Nanobody swaps against a Zooshikella Hpt domain

The target is an Hpt domain-containing protein from Zooshikella: MEHIDLAALQELQEVMEDEYNQLVETFIRDSEQRIAAMDEALAEHDAEQMRELAHSLKGSCLNMFITPLAHLAREIENLARERQLEPISPLILGLQQEFKTVSRLLKETLTD

The starting binder is a nanobody, numbered sequentially: EVQLVESGGGLVQAGGSLRLSCVASGIDISDIVLAWYRQPPGNERDWVATIVPVETGYADSVKGRFTVSRDNAKNTLYLQMNSLEPEDTATYYCWDAYYQIWGQGTLVTVSS

Co-folded model of the target and the binder:
């Protein structure tokens, strides 16, 4: 299974040149913060905050060609919009695991 | 192409057991998020369970009676249903979070 479209990401890297490393580092940092905030939103039963966090993560993932993570975020966004929080807990765990894989792969693309 | 095919449904007496299978093709299920949903006759789809690589989450209505497992060698997701009740009557669907693909469903009828 392909976690990141690496060919598309390589094209982005060529376009971004010197700014690519910062783009990746920003994505990782912001995504870590959003995912951590999802745990809090779930504990507080805050469906609107969950929806906003998932929406933002989905957009960031799509811009980086990270489709499986984007699809997990989209499902969380959809469930939160319908205020169906029960299924979200296991999806967050899946999201955290996929993000660890994605983070590792992204770091491997960094240049000195 | 990714495809999910459910099987194992049928007619069973209340208190009985049944095991459903979902065979995947075009995707390796070992490290992805998969779920079971069900649709009672004339009703909307309800979440049953979600399996992620590290654990499984269950809807409250099925906890203790249903168990999800996966067989990576057979690329197959299972739903073991015990202590079946008439309200468990539904078409059961397998779902993949990453490609957001549904199977065609398998009908379970639980009679009194």
């Amino acid at each position: 299974m392909e976690h990141i479209d690496l060919a598309a990401l390589q094209e982005l890297q060529e376009v971004m040149e010197d700014e690519y490393n910062q783009l990746v580092e920003t994505f990782i940092r912001d995504s870590e913060q959003r995912i951590a905030a999802m745990d809090e939103a779930l504990a507080e039963h805050d469906a609107e905050q969950m929806r906003e966090l998932a929406h933002s993560l989905k957009g960031s993932c799509l811009n980086m060609f990270i489709t499986p993570l984007a699809h997990l975020a989209r499902e969380i966004e959809n469930l939160a919009r319908e205020r169906q929080l029960e299924p979200i807990s296991p999806l967050i765990l899946g999201l955290q695991q996929e993000f660890k894989t994605v983070s590792r792969l992204l770091k491997e693309t960094l240049t000195d | 192409e990714v495809q999910l095919v459910e099987s194992g449904g049928g007619l069973v007496q209340a208190g009985g057991s049944l095991r459903l299978s979902c065979v995947a093709s075009g995707i390796d299920i070992s490290d992805i998020v998969l779920a079971w949903y069900r649709q009672p006759p004339g009703n909307e789809r309800d979440w049953v369970a979600t399996i992620v690589p590290v654990e499984t989450g269950y809807a409250d209505s099925v906890k203790g009676r249903f168990t999800v497992s996966r067989d990576n060698a057979k690329n197959t997701l299972y739903l073991q249903m015990n202590s079946l009740e008439p309200e468990d009557t539904a078409t059961y669907y397998c779902w993949d979070a990453y490609y957001q693909i549904w199977g065609q469903g398998t009908l379970v009828t639980v009679s009194s």

Nothing here is measured; every structure and every effect on binding is computed.

Following V to T at position 52 and Q to L at position 100, how does the binder compare with the reference, the best design so far?

Prediction: It binds far worse, with no reliable pose. In CDR2, V52 rests on target G94; in CDR3, Q100 hydrogen-bonds to target H71 and R74. Leucine's side chain cannot make such bonds, but either swap could be responsible.

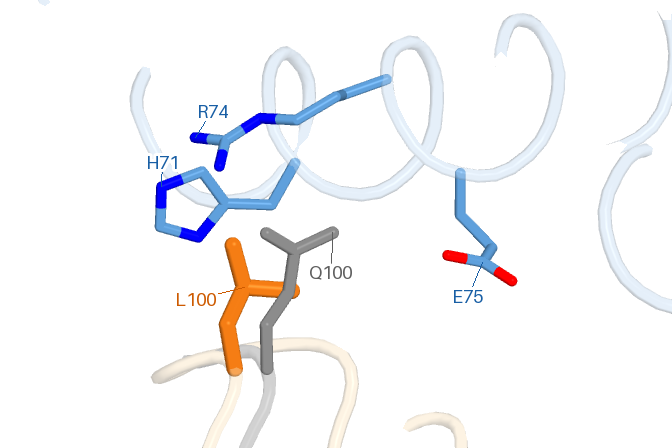
Q to L at position 100 near target H71, R74 and E75, with the old side chain gray, the new orange and the target blue. In every panel, a dashed line is a polar contact in that particular model; the discussion ignores those that don't recur across predictions.

How do P to A at position 53, G to H at position 57 and Q to G at position 100 change binding?

Prediction: They boost it, and this design becomes the reference. A53 mostly gives up target Q97, H57 settles against target P90, and G100 bonds to target H71 and R74 through its backbone. Framework R45 gains a backbone bond to target Q84. The credit cannot be divided among the swaps.

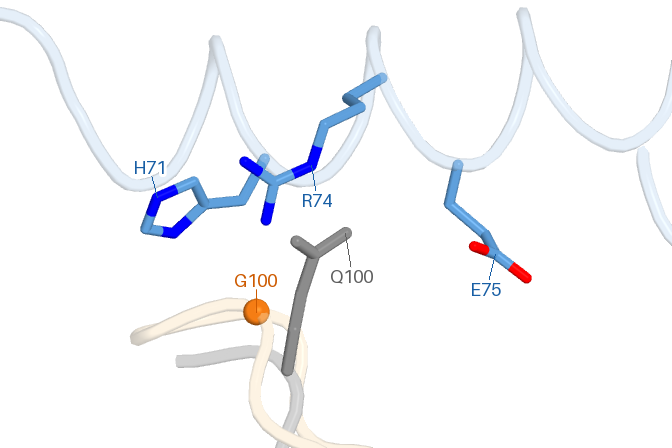
Q to G at position 100, with target H71, R74 and E75.

Are V to R at position 52, H to W at position 57 and Y to S at position 58 harmful or helpful?

Prediction: Very harmful, apparently; no dependable pose emerges. In the reference, V52 lies against target P90 and L93, H57 against P90, and Y58 grazes target E86. Charge and bulk may suit this nonpolar patch poorly.

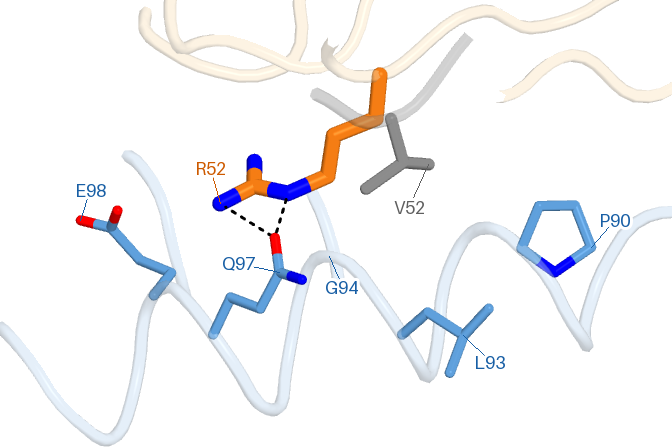
V to R at position 52, with target P90, L93, G94, Q97 and E98.

Suppose V to T at position 52 and H to V at position 57 are introduced. What happens to binding?

Prediction: It probably weakens sharply. V57 still meets target P90, but T52 only brushes it and leaves target L93. Bonds to target Q84 and R74 also vanish. Threonine is valine-sized, so its polarity may be the trouble.

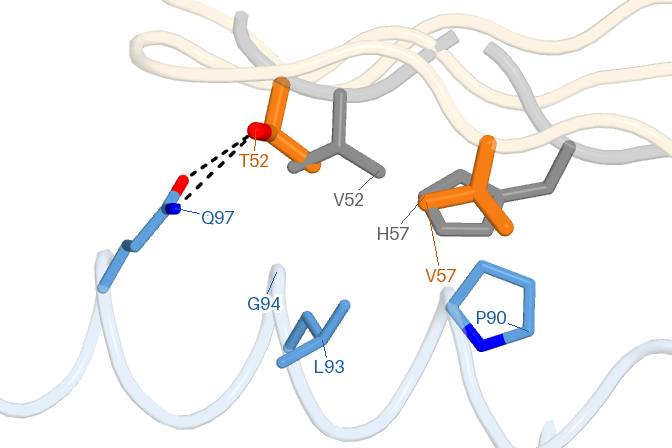
V to T at position 52 and H to V at position 57, with target P90, L93, G94 and Q97.

Following H to Y at position 57 and A to D at position 59, how does the binder compare with the reference?

Prediction: It binds much worse. Y57 keeps target P90, but D59 loses alanine's light touch on target E86, and the Q84 and R74 bonds go again. Repulsion between aspartate and E86 is a possible cause.

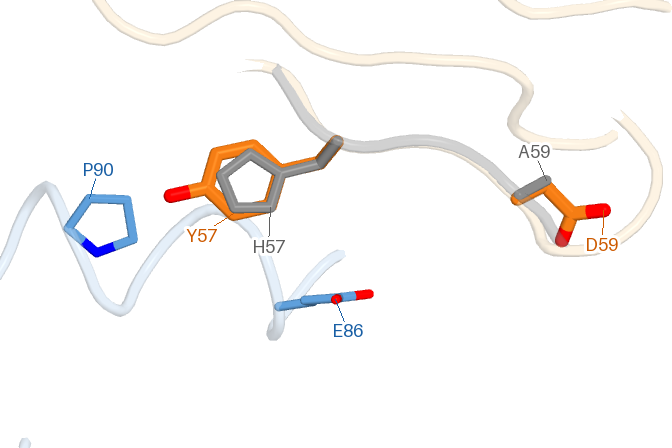
H to Y at position 57 and A to D at position 59, with target E86 and P90, the old binder laid onto the new pose.

How do I to V at position 32, E to L at position 55 and Y to Q at position 99 change binding?

Prediction: They erode it severely. V32 in CDR1 still touches target M1, Q99 keeps the backbone bond to target H71, and L55 loses only a faint contact with target L93. These small changes explain little, though bonds to target Q84 and R74 disappear elsewhere.

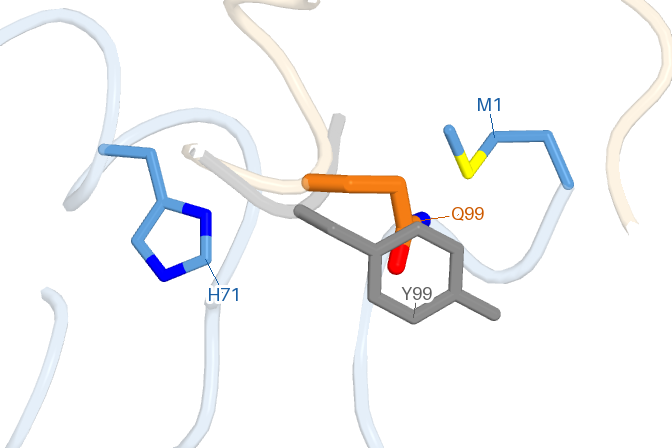
Y to Q at position 99, with target M1 and H71.

Is Y to T at position 99 harmful or helpful?

Prediction: Neither, apparently, and the reference stays. Both residues bond to target H71 through their backbone, which suggests that the ring is dispensable.

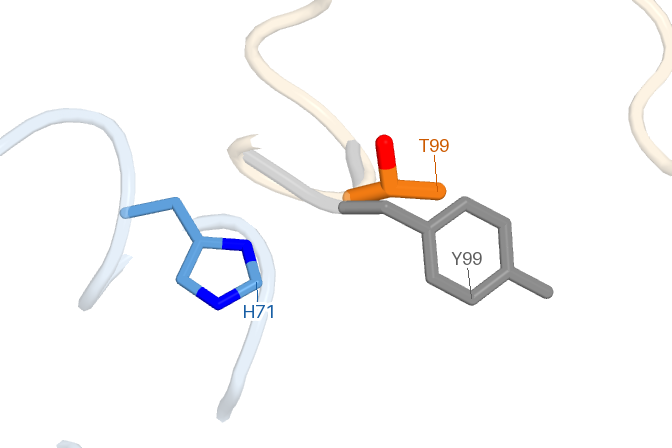
Y to T at position 99, with target H71.

Suppose D to M at position 28 and T to F at position 50 are introduced. What happens to binding?

Prediction: It likely drops steeply. Position 28 skims target M1 either way, while F50 extends threonine's contact with target P90 to P87 and L91. The added contact doesn't explain the loss; perhaps the rigid ring fits awkwardly.

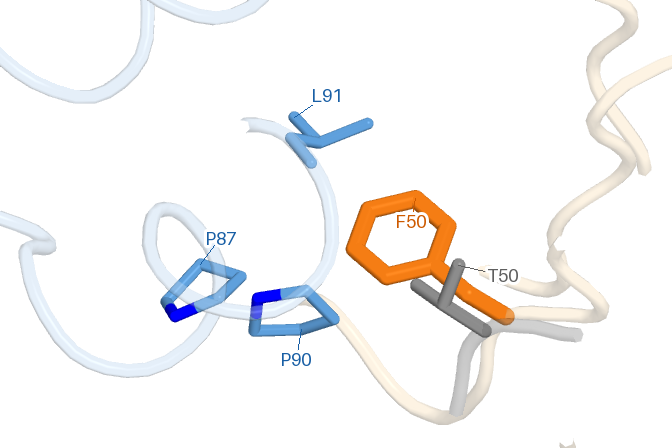
T to F at position 50, with target P87, P90 and L91.

Following T to A at position 50, H to F at position 57 and A to P at position 59, how does the binder compare with the reference?

Prediction: It binds far worse, and its placement is uncertain. T50 and H57 both cover target P90 in the reference, and A59 grazes target E86. Alanine may leave a gap, and proline may strain the backbone.

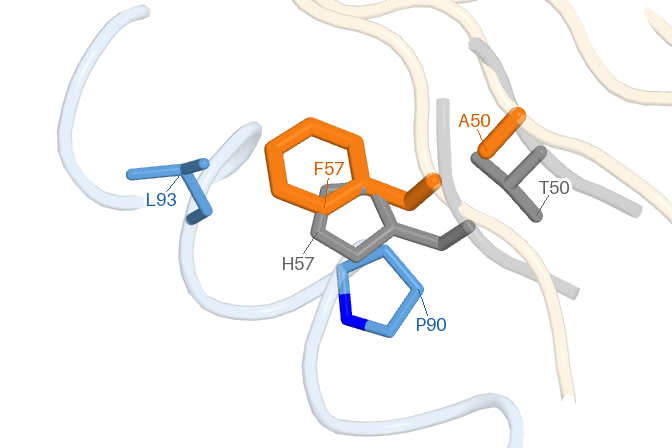
H to F at position 57 and T to A at position 50, with target P90 and L93.

How do V to E at position 52 and G to K at position 100 change binding?

Prediction: They erode it greatly, leaving no trustworthy pose. Glutamate would bring charge to valine's nonpolar site on target P90 and L93. Lysine would put a positive charge near target R74, where glycine bonds through its backbone. Either could be costly.

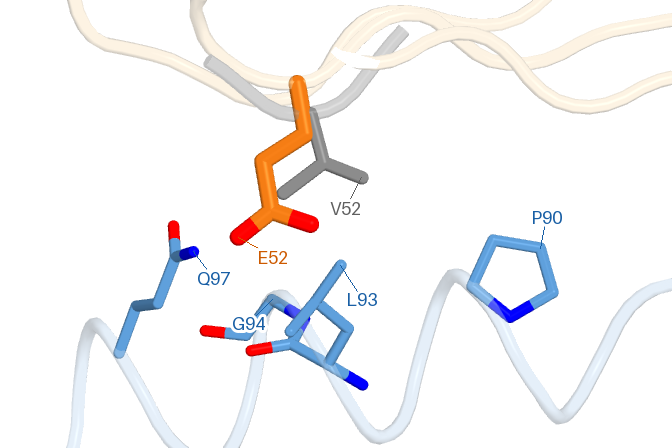
V to E at position 52, with target P90, L93, G94 and Q97, the variant laid onto the earlier pose.

Are V to Q at position 33, W to S at position 95 and Y to A at position 98 harmful or helpful?

Prediction: Very harmful, apparently, and the pose moves. Q33 trades target L72 for G94, and S95 loses tryptophan's hold on target E75 and L91. A98 keeps the backbone bond to target H71 and touches L72, but abandons M1, E2 and P68. Removing the rings plausibly strips away much of the packing.

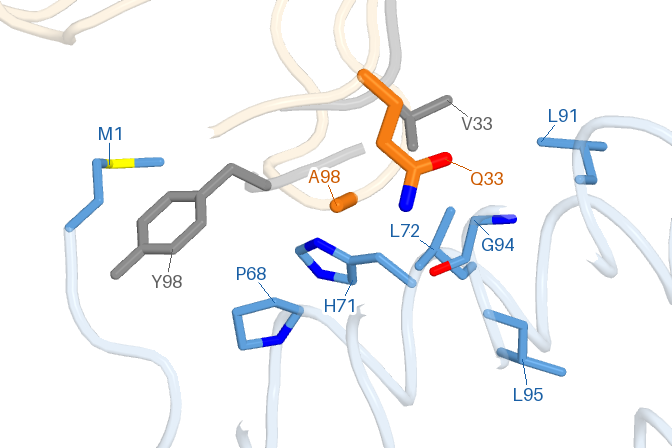
Y to A at position 98 and V to Q at position 33, with target M1, P68, H71, L72, L91, G94 and L95.

Suppose V to K at position 33, T to P at position 50 and W to F at position 95 are introduced. What happens to binding?

Prediction: It probably weakens drastically, with no convincing pose. The original residues cover target L72, P90, E75 and L91. Lysine's charge beside L72, proline's constrained backbone or phenylalanine's smaller ring could each disturb that fit.

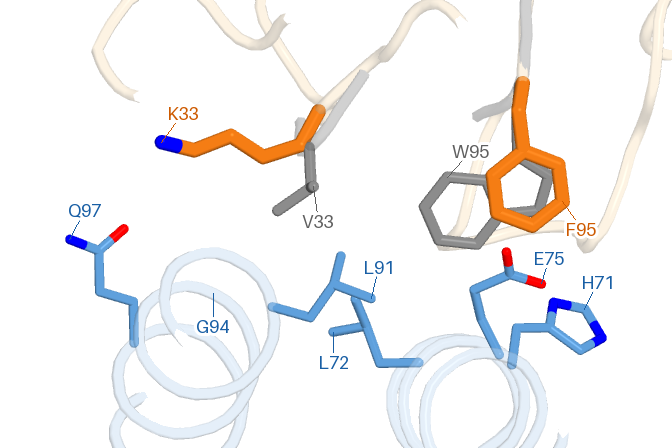
V to K at position 33 and W to F at position 95, with target H71, L72, E75, L91, G94 and Q97, the variant laid onto the earlier pose.

Following V to L at position 33 and V to P at position 52, how does the binder compare with the reference?

Prediction: It binds much worse and finds no secure position. The valines meet target L72, P90 and L93. Both replacements are nonpolar too, so shape or backbone geometry seems to matter.

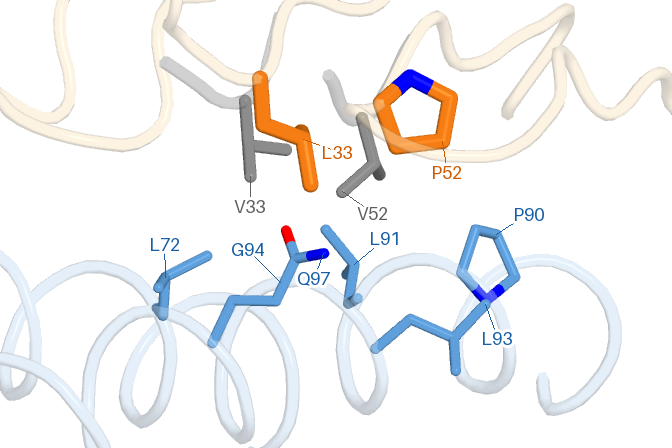
V to L at position 33 and V to P at position 52, with target L72, P90, L91, L93, G94 and Q97.

How do A to G at position 97 and Y to T at position 99 change binding?

Prediction: They boost it, and both enter the reference. Where alanine presses on target L72, G97 lightly touches P68, H71 and L72. T99 keeps the backbone bond to target H71, G100 loses its own, and binder R45 forms a salt bridge with target E82. Since T99 alone makes little difference, glycine probably drives the gain, perhaps by letting CDR3 relax.

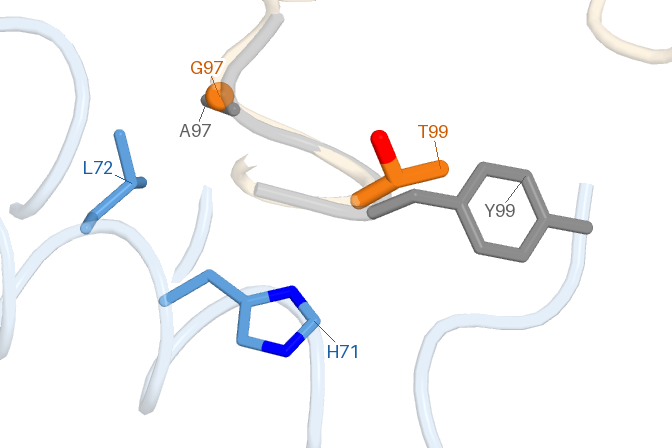
A to G at position 97 and Y to T at position 99, with target H71 and L72.

Is T to K at position 56 harmful or helpful?

Prediction: Neither, apparently, so T56 stays. This CDR2 position makes no lasting target contact with either side chain.

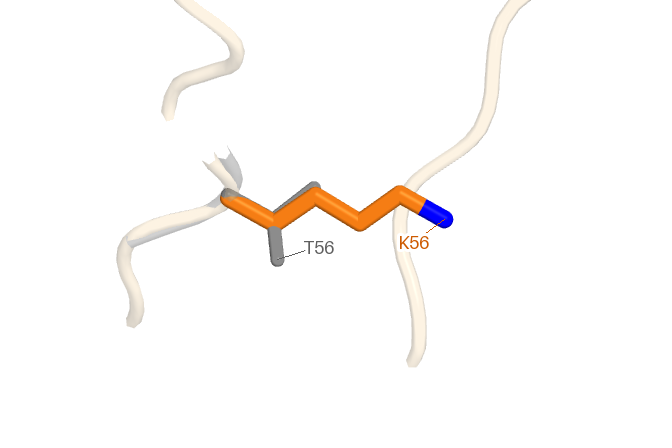
T to K at position 56, with no target residue close enough to draw.

Suppose T to M at position 50 is introduced. What happens to binding?

Prediction: It likely improves, and M50 joins the reference. Methionine keeps target P90 and also reaches L91, while framework W47 gains a backbone bond to target Q84. A flexible nonpolar chain seems to fit this surface well.

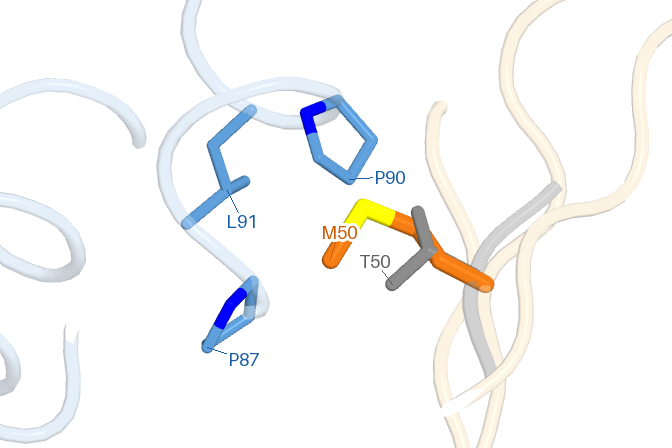
T to M at position 50, with target P87, P90 and L91.

Following M to F at position 50, V to A at position 52 and Y to W at position 98, how does the binder compare with the reference?

Prediction: It binds far worse. F50 adds target P87, and W98 adds target E2 and H3 packing but loses tyrosine's hydrogen bond to the E2 backbone. A52 gives up target P90 and L93, merely grazing Q97. The losses may outweigh the extra ring contacts.

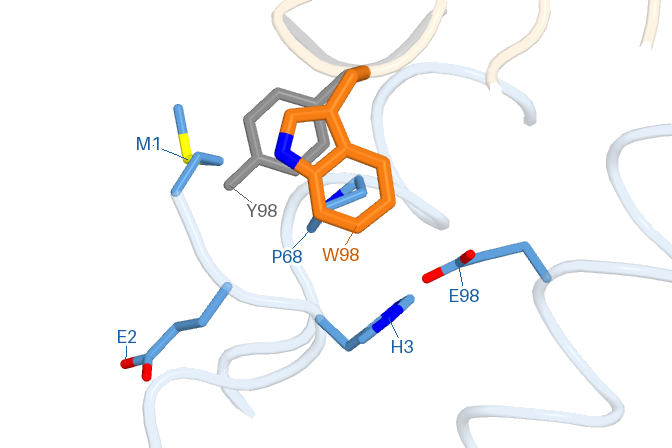
Y to W at position 98, with target M1, E2, H3, P68 and E98.

How do T to I at position 99 and G to Y at position 100 change binding?

Prediction: They leave it about as is, and neither is kept. I99 retains the backbone bond to target H71. Where glycine has only faint contacts, Y100 lies against target H71, R74 and E75 and hydrogen-bonds to E75 and N78. Why this brings no gain is unclear.

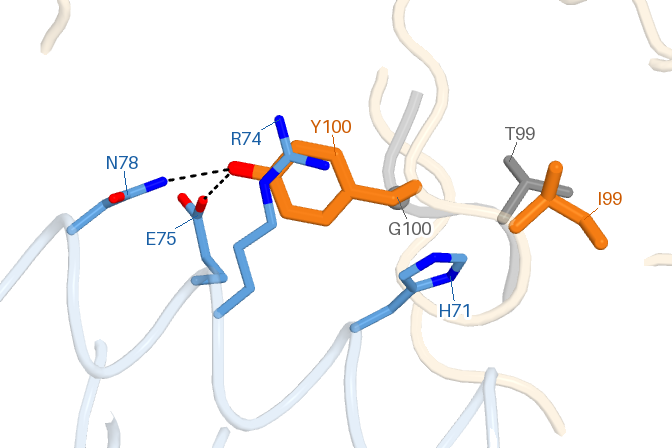
G to Y at position 100 and T to I at position 99, with target H71, R74, E75 and N78.

Are E to D at position 55 and G to L at position 97 harmful or helpful?

Prediction: Very harmful, apparently. D55 loses a slight touch on target L93. L97 meets target L72 and L91, but binder W95 loses L91 and W47 loses its bond to target Q84. Leucine may crowd out the tryptophan at position 95.

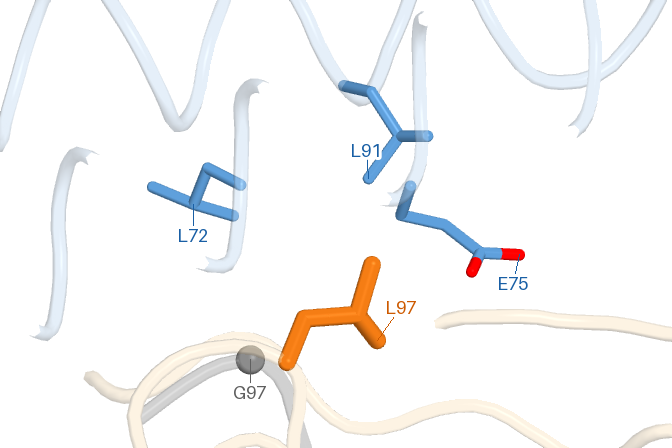
G to L at position 97, with target L72, E75 and L91.

The best design overall carries A53, H57, G100, G97, T99 and M50, and is predicted to bind far better than the start: EVQLVESGGGLVQAGGSLRLSCVASGIDISDIVLAWYRQPPGNERDWVAMIVAVETHYADSVKGRFTVSRDNAKNTLYLQMNSLEPEDTATYYCWDGYTGIWGQGTLVTVSS

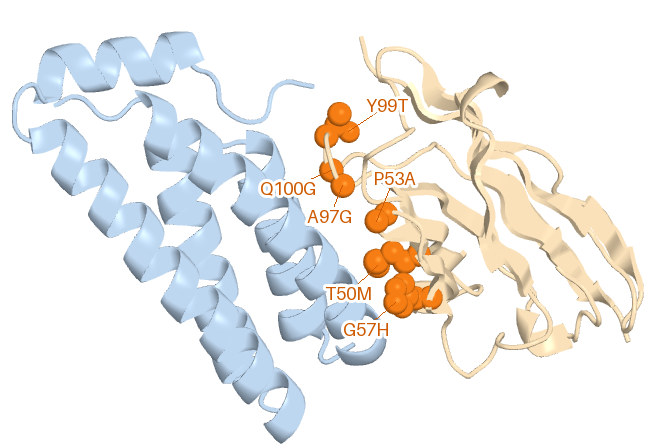
The whole final complex, target pale blue and binder pale orange, with side chains that differ from the start as orange spheres.

The predictions favor a binder that covers the target's nonpolar helical surface: flexible M50 on P90 and L91, compact V52 on P90 and L93, H57 on P90, and V33 on L72. Aromatic residues carry much of the rest, with W95 on target E75 and L91, Y98 on M1 and P68, W47 on E86, P87 and P90, and Y37 on E75 and L79. Backbone bonds to target H71, Q84 and E86 complete the interface. Glycine suits binder position 97, while positions 56, 99 and 100 tolerate some variety.

The predictions disfavor replacing V33, V52, H57, W95 or Y98, a ring at position 50 and bulk at position 97, although these warnings all come from combined swaps. Extra contact alone does not ensure better predicted binding.